The starting design was a 65-residue minibinder built from two helices, modelled against a DUF6036 domain-containing protein from Myxococcota. No binding measurements enter this account; every structure and every effect is a prediction.

Target sequence: MPSDPLTVSLELGAALEKAGFDYAIGGALALGFWAVPRATLDVDVGVDADALRLPDLLATLRQAGCIVDFERALEAAQRGDFGVRKDGVRVDVFLPELEVARAALDRRVSVEVSGRRLWIVSPEDLALLKLLFGRTKDFADLERLFSARAQSLDIEYLERSVGELFLSGDLRRAKFEELSRELEKRRKREV

Starting binder sequence: SEELEKEYKEAKKEFKEVLEAHKEIKKNFPNSKEGKEILKILKEKILELLKLAVDLKMEIIKEEQ

The predicted pose of the binder on its target:
């Protein structure tokens, strides 16, 4: 049986921390901590590394049992992501090029899983990242996140960040405005 | 060993130097035929140095275990 994504995340997180990298788990695993969990086969992890840190990062990943493609990792240092595999689980590694990705690492949140620390992307930054990718599944995840976190989301931060990321007329900005209006209605009903 | 640590440090230094040279050529000469040829050569060297540095680090880790 292949390992599950949460176990892989815990092991990778420990290896990254030991090697001196800040990291944060994103994607569906992070959503599971902030909203209703949904099944996932993949791990998404942001790591505080640029191209200059690639030798140390790739050695860390290989020591942790990852299969790594060096050319794809080098290309990721130029505004991309690269995939590795650990214990049969696909792991997407993101290097921060955009300010939103860097902020997500800076604003990461720790949770405890079976006595182990795991760093995950904040609910607000997870929302911004899903808006940025903007696929059908990302919009569905946003609806779950806004519903689960209606009373706690920092809407002012989100409004400012969305204004910086998207021009008026962008469908992703329109989706956020729809979610924000529904969240505000919900907050007023529950006061 | 001290010898492996020195080799790793040197490989990382060379990797960083060639990576910065690649960035400089891409910034200043991205569209010329000569620039594109140099970028290809530098990318190949960067990948060689990356693989070397990672292999050296893995050997250092094995020594510590």
């Amino acid at each position: 049986m292949p390992s599950d994504p949460l176990t892989v995340s815990l092991e990778l997180g420990a290896a990254l921390e030991k090697a001196g990298f800040d990291y944060a788990i994103g994607g569906a695993l992070a959503l599971g901590f902030w909203a209703v969990p949904r099944a996932t086969l993949d791990v998404d992890v942001g790591v505080d590394a640029d191209a200059l840190r690639l030798p140390d990062l790739l050695a860390t990943l290989r020591q942790a049992g990852c299969i790594v493609d060096f050319e794809r990792a080098l290309e990721a240092a130029q505004r991309g992501d690269f995939g590795v595999r650990k214990d049969g689980v696909r792991v997407d590694v993101f290097l921060p090029e955009l300010e939103v990705a860097r902020a997500a690492l800076d604003r990461r949140v720790s949770v405890e899983v079976s006595g182990r620390r795991l760093w995950i992307v904040s609910p607000e930054d997870l929302a911004l990242l899903k808006l940025l990718f903007g696929r059908t599944k990302d919009f569905a995840d946003l609806e779950r996140l806004f519903s689960a976190r209606a009373q706690s989301l920092d809407i002012e931060y989100l409004e400012r960040s969305v204004g910086e990321l998207f021009l008026s007329g962008d469908l992703r900005r329109a989706k956020f405005e729809e979610l924000s209006r529904e969240l505000e209605k919900r907050r007023k009903r529950e006061v | 060993s001290e010898e492996l640590e020195k080799e790793y440090k040197e490989a990382k230094k060379e990797f960083k130097e060639v990576l910065e040279a690649h960035k400089e050529i891409k910034k200043n000469f991205p569209n010329s035929k000569e620039g594109k040829e140099i970028l290809k050569i530098l990318k190949e060297k960067i990948l060689e140095l990356l693989k070397l540095a990672v292999d050296l680090k893995m050997e250092i880790i094995k020594e510590e275990q």

The binder's first helix lay along the target's Ala51, Leu52, Pro55 and Asp56. Its second helix crossed a helical surface that included the target's nonpolar Pro55, Leu58, Ala59, Phe70 and Leu74, with salt bridges from binder Lys43 to target Glu71 and Glu75, and from binder Asp55 to target Arg62. All replacements were made in the binder, each trial starting from the incumbent, the best design up to that point.

## Trial 1

The replacements were p.Lys43Ser, p.Leu50Ile and p.Lys57Leu. Lys43 had paired with the target's Glu71 and Glu75, Leu50 had rested against its Leu54, Pro55 and Leu58, and Lys57 had met its Ala59. The variant ranked far worse and was dropped. It could not be placed reliably on the target, and no single replacement could be blamed.

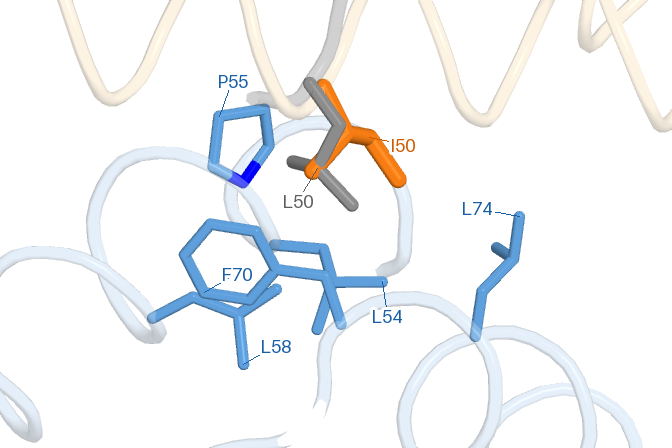
Binder p.Leu50Ile near target Leu54, Pro55, Leu58, Phe70 and Leu74, with the old side chain gray, the new one orange and target residues blue. These views use one predicted model apiece and draw its polar contacts as dashes; a bond that most other predictions lack is treated as absent in the text.

## Trial 2

The replacement p.Val54Leu enlarged a side chain surrounded by the target's Pro55, Leu58, Ala59, Arg62 and Phe70. Predicted binding was greatly reduced, so valine stayed. Leucine lost touch with target Pro55, and binder Asp55 and Met58 both let go of target Arg62, although binder His22 gained a hydrogen bond to target Gln78. The extra bulk probably shifted the helix.

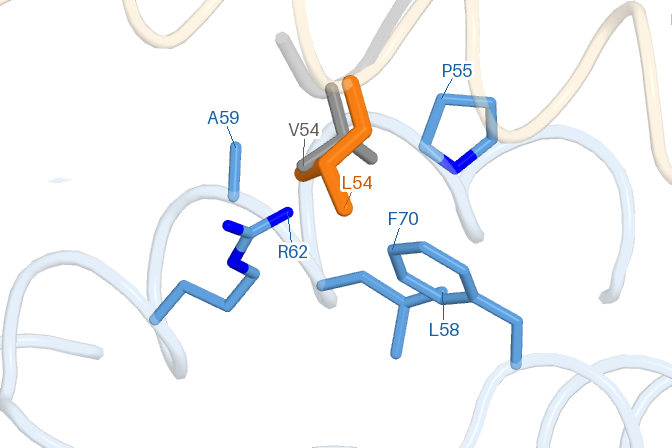
Binder p.Val54Leu among target Pro55, Leu58, Ala59, Arg62 and Phe70.

## Trial 3

This trial combined p.Leu47Gln, p.Val54Glu and p.Ile61Pro. Leu47 had touched the target's Glu71 and Leu74, Val54 the pocket beside its Arg62, and Ile61 its Gln63. The combination underperformed badly in silico and was discarded, with no dependable binding arrangement. Lost nonpolar contact, a crowded charge or a helix-disrupting proline could each have contributed.

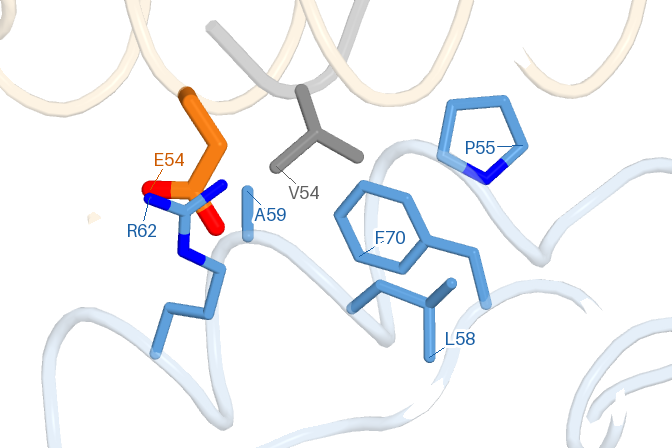
Binder p.Val54Glu, overlaid on the earlier pose, with target Pro55, Leu58, Ala59, Arg62 and Phe70.

## Trial 4

Next came p.Lys26Ile, p.Leu47Ile and p.Leu50Val. Lys26 had only grazed the target's Gln78, whereas Leu47 lay against its Glu71 and Leu74, and Leu50 against its Leu54, Pro55 and Leu58. The set was predicted to be very harmful and was not kept. The complex became uncertain. The new residues all branch near the backbone, which may have suited the helices and the packing poorly.

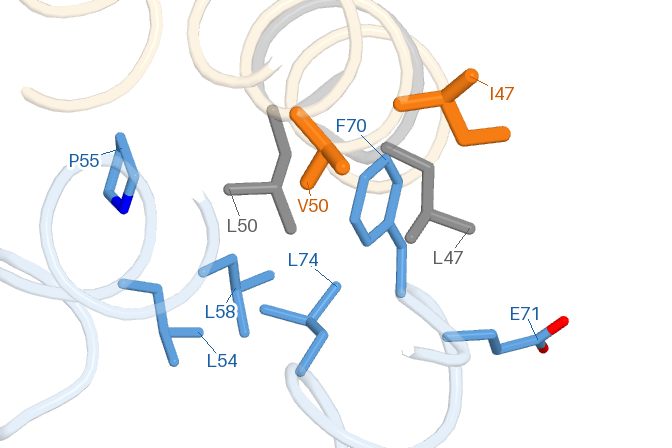
Binder p.Leu50Val and p.Leu47Ile, overlaid on the earlier pose, with target Leu54, Pro55, Leu58, Phe70, Glu71 and Leu74.

## Trial 5

The replacements p.Phe15Tyr and p.Val54Ser each introduced a hydroxyl. Phe15 had leaned on the target's Leu52 and Pro55, and Val54 had occupied the pocket between its Pro55, Arg62 and Phe70. The variant was expected to be a stronger binder and became the incumbent.

Tyr15 hydrogen-bonded to the backbone of target Ala51 and stayed against target Pro55. Ser54 hydrogen-bonded to the target's Arg62 and Ala59 backbone while still touching its Phe70. Binder Leu50 now reached target Phe70, and binder Lys57 met target Asp56. Both hydroxyls had found partners, a plausible source of the gain, but their shares could not be separated.

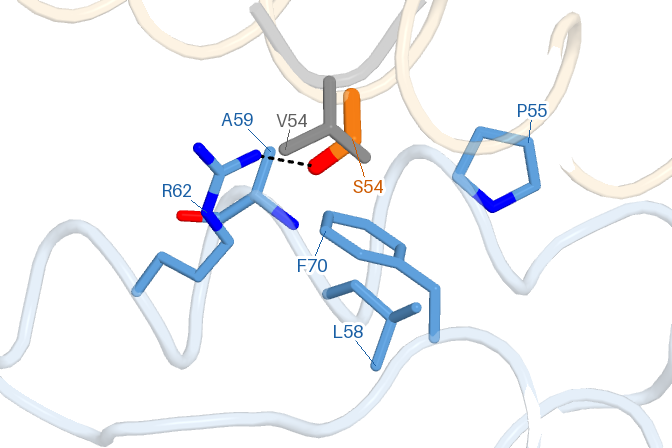
Binder p.Val54Ser among target Pro55, Leu58, Ala59, Arg62 and Phe70.

## Trial 6

Here p.Leu19Pro accompanied p.Lys51Glu. Leu19 had contacted the target's Ala51, and Lys51 its Phe70. The pair ranked worse and was set aside. Glu51 still lay against target Phe70, but Pro19 made no lasting contact. Proline may have disturbed the first helix, though the charge reversal could also have mattered.

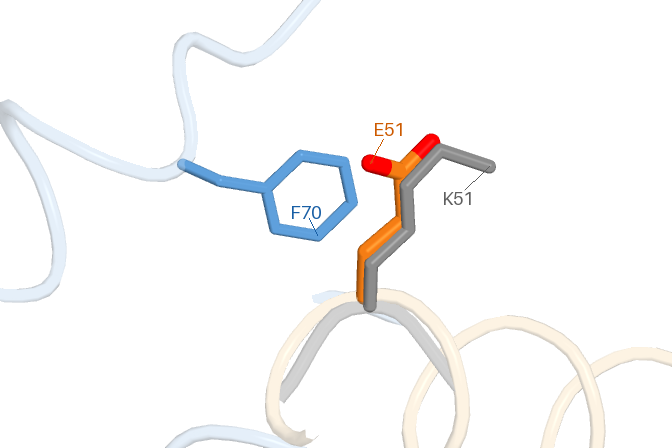
Binder p.Lys51Glu beside target Phe70.

## Trial 7

The replacement p.Lys57Ala shortened a side chain that had touched the target's Asp56 and Ala59. It outperformed the incumbent in silico and was carried forward. Alanine only brushed the target, while binder Ser54 gained a hydrogen bond to the backbone of target Pro55. Removing the long lysine perhaps let the helix settle more snugly, and alanine also favors helical structure.

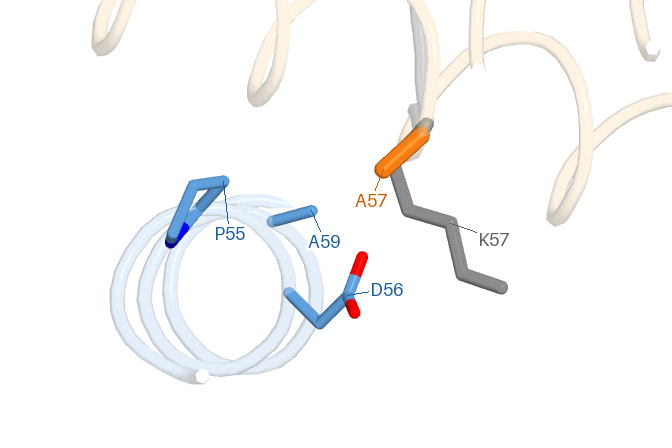
Binder p.Lys57Ala near target Pro55, Asp56 and Ala59.

## Trial 8

With p.Lys43Phe, an aromatic ring took the place of the lysine paired with the target's Glu71 and Glu75. The variant was expected to be a much weaker binder, and the incumbent stood. Phe43 met the target's Phe70, Glu71 and Leu74, and binder Tyr15 and Leu19 reached target Leu52. In this background, those contacts apparently did not make up for the lost salt bridges.

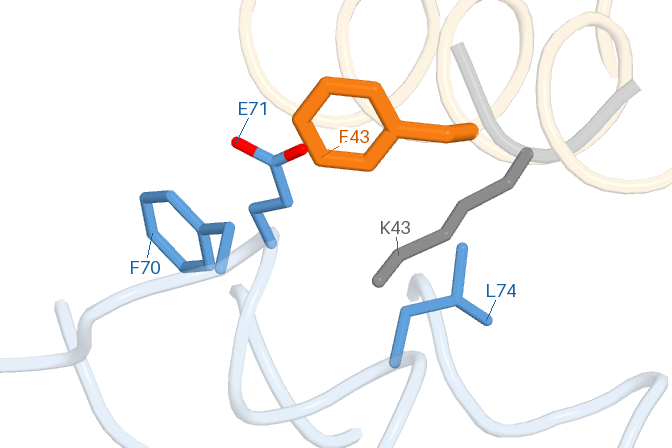
Binder p.Lys43Phe, with the old binder overlaid on the new pose, near target Phe70, Glu71 and Leu74.

## Trial 9

The replacements were p.Tyr15Arg, p.Leu50Ile and p.Lys62Glu. Tyr15 had engaged the target's Ala51 and Pro55, Leu50 its Leu54, Pro55, Leu58 and Phe70, and Lys62 had skimmed its Gln63. Predicted binding fell sharply, and none was retained. No trustworthy complex emerged. Losing the tyrosine ring or reshaping the central leucine seemed likelier causes than the peripheral charge reversal.

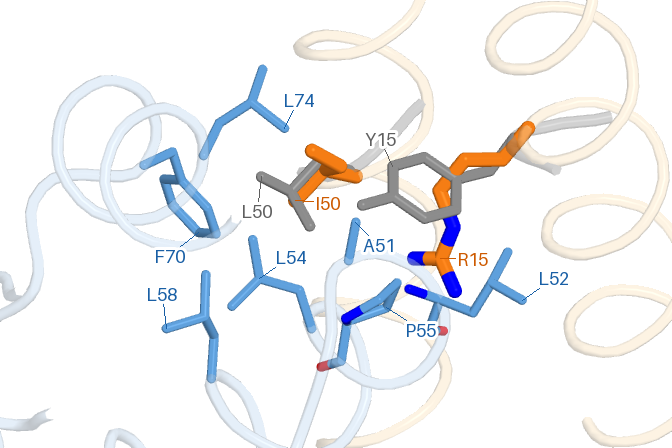
Binder p.Tyr15Arg and p.Leu50Ile, overlaid on the earlier pose, with target Ala51, Leu52, Leu54, Pro55, Leu58, Phe70 and Leu74.

## Trial 10

The replacement p.Ser54Tyr exchanged the serine that hydrogen-bonded to the target's Arg62 and the backbone of its Pro55 and Ala59. It ranked far worse, so serine remained. Tyrosine touched the target's Leu58, Ala59, Arg62 and Phe70 without making those bonds, and binder Asp55 lost its salt bridge to target Arg62. As with leucine, the site seemed too tight.

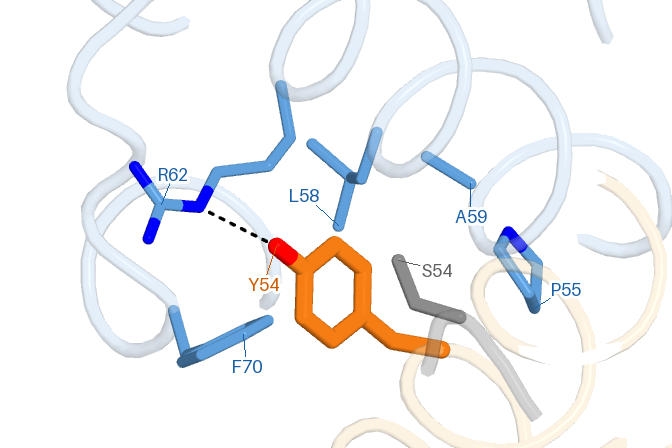
Binder p.Ser54Tyr among target Pro55, Leu58, Ala59, Arg62 and Phe70.

## Trial 11

In p.Lys51Ile, a nonpolar residue succeeded a lysine that lay against the target's Phe70. The replacement was predicted to be harmless but offered no clear gain, and was not adopted. Isoleucine kept that contact. Binder Tyr15 shifted its packing from target Ala51 to Leu52, and binder Lys43 lost its salt bridge to target Glu71. The Phe70 contact apparently did not depend on lysine.

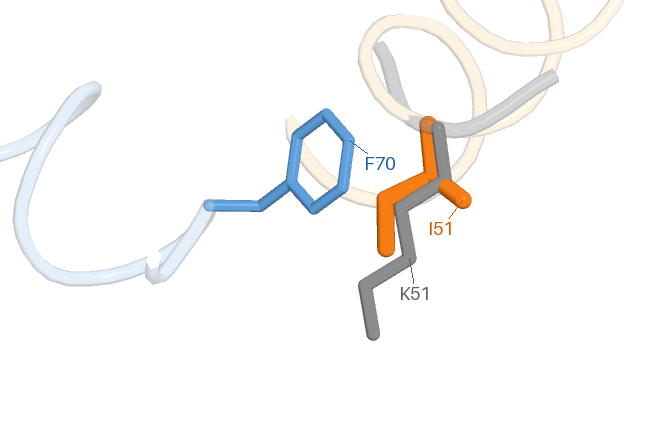
Binder p.Lys51Ile beside target Phe70.

## Trial 12

This trial joined p.Tyr8Arg, p.Leu50Trp and p.Lys62His. Tyr8 had hydrogen-bonded to the target's Asp56, Leu50 had sat among its Leu54, Pro55, Leu58 and Phe70, and Lys62 had lightly touched its Gln63. The variant underperformed severely in silico and was abandoned. Its position on the target was unresolved. Tryptophan may have fitted the leucine's site poorly, but it was not tested alone.

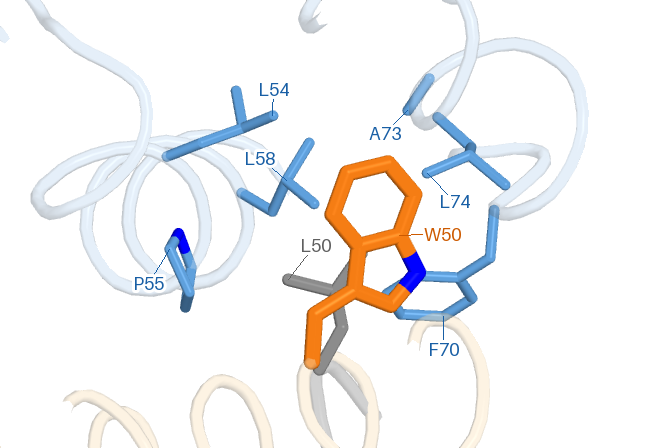
Binder p.Leu50Trp near target Leu54, Pro55, Leu58, Phe70, Ala73 and Leu74.

## Trial 13

The replacements were p.Lys12Met, p.Lys43Phe and p.Met58Leu. Lys12 had formed a salt bridge with the target's Asp56, Lys43 had paired with its Glu71 and Glu75, and Met58 had touched its Ala59 and Arg62. Predicted binding improved, and this variant became the incumbent.

Met12 lay against the target's Pro55, Phe43 against its Glu71, Leu74 and Glu75, and Leu58 against its Arg62 and Gln63. Binder Tyr15 and Leu19 also reached target Leu52. Nonpolar packing may collectively have outweighed the lost salt bridges. Since p.Lys43Phe alone had been predicted to be very harmful, one or both companions evidently mattered, though the contacts did not reveal how.

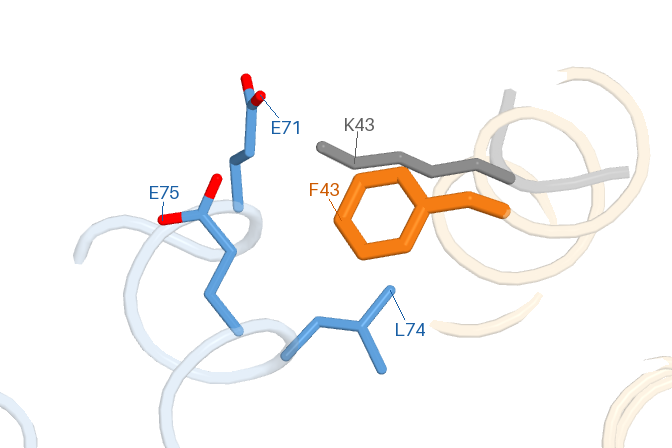
Binder p.Lys43Phe near target Glu71, Leu74 and Glu75.

## Trial 14

The replacement p.Leu58Gln put an amide where leucine had met the target's Arg62 and Gln63. Predicted binding was essentially unchanged, and leucine was kept. Glutamine hydrogen-bonded to both residues and touched target Ala59, while binder Lys62 came against target Gln63. Near the interface's edge, such bonds may merely have replaced bonds to water.

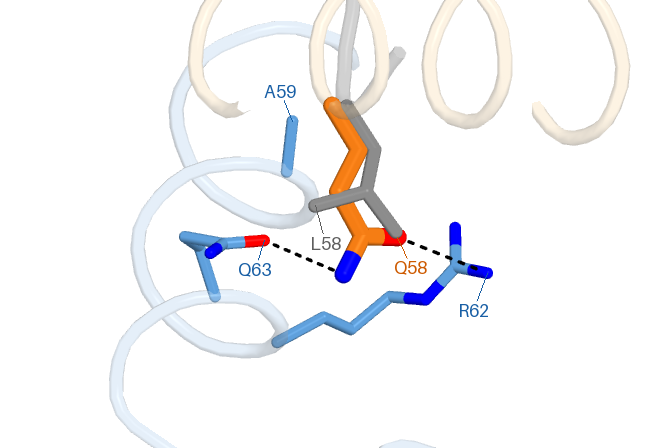
Binder p.Leu58Gln near target Ala59, Arg62 and Gln63.

## Trial 15

Here the replacements were p.Met12His, p.Lys16Arg and p.Gln65His. Met12 had contacted the target's Pro55, Lys16 its Leu52, and the terminal Gln65 had just reached its Gln63. The variant ranked far worse and was not pursued. His12 left target Pro55 and hydrogen-bonded to the backbone of target Leu52. Arg16 kept the Leu52 contact, and His65 had no persistent partner. Lost packing against Pro55 was a possible cause, though not an isolated one.

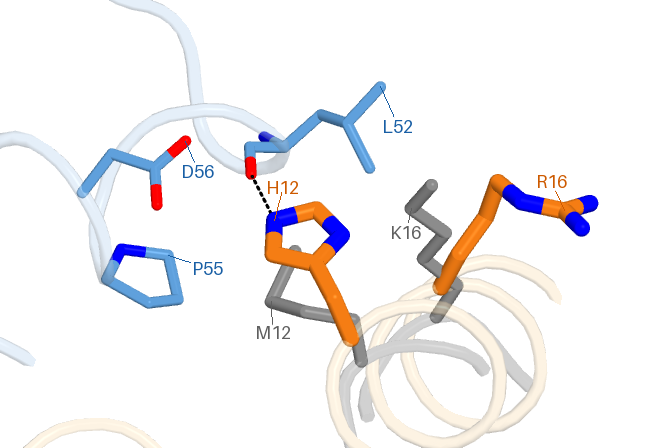
Binder p.Met12His and p.Lys16Arg near target Leu52, Pro55 and Asp56.

## Trial 16

The replacement p.Ser54Arg put a long, positive side chain where serine had bonded to the target's Pro55, Ala59 and Arg62. It was predicted to be very harmful, and the incumbent stayed. No reliable placement was found. Crowding, perhaps with repulsion from target Arg62, was the likely reason.

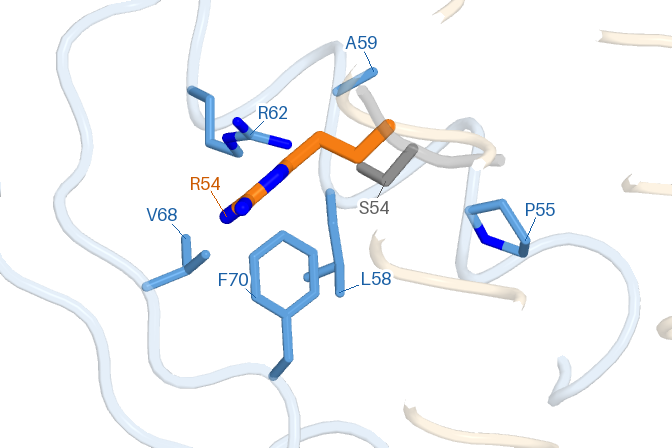
Binder p.Ser54Arg, overlaid on the earlier pose, with target Pro55, Leu58, Ala59, Arg62, Val68 and Phe70.

## The resulting design

The best design came from trial 13 and carried p.Lys12Met, p.Phe15Tyr, p.Lys43Phe, p.Val54Ser, p.Lys57Ala and p.Met58Leu. It ranked far better than the start, and its interface was predicted with confidence.

Final binder sequence: SEELEKEYKEAMKEYKEVLEAHKEIKKNFPNSKEGKEILKILFEKILELLKLASDLALEIIKEEQ

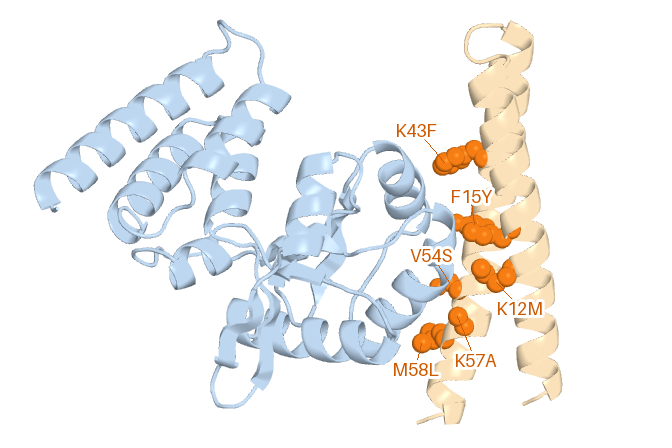
The whole final complex, with the target pale blue, the binder pale orange and side chains that differ from the start as orange spheres.

## What the predictions favored

The predictions favored nonpolar cover over the target's Leu52, Pro55, Leu58, Phe70 and Leu74, supplied by binder Met12, Tyr15, Leu19, Ile46, Leu47 and Leu50. Every variant that altered Leu47 or Leu50 ranked far worse, although each carried other replacements. Binder Tyr8, Tyr15 and Asp55 provided polar anchors to the target's Asp56, Ala51 backbone and Arg62, respectively.

On the binder, the models preferred a small residue at position 54, with serine able to form hydrogen bonds there, and alanine over lysine at 57. Position 51 tolerated isoleucine, and position 58 tolerated glutamine. Phenylalanine at 43 was favored only in the design that also had Met12 and Leu58. The clearest thing to avoid was anything larger than valine at 54. On weaker evidence from combined replacements, the predictions also argued against prolines in the helices and against reshaping the central leucines.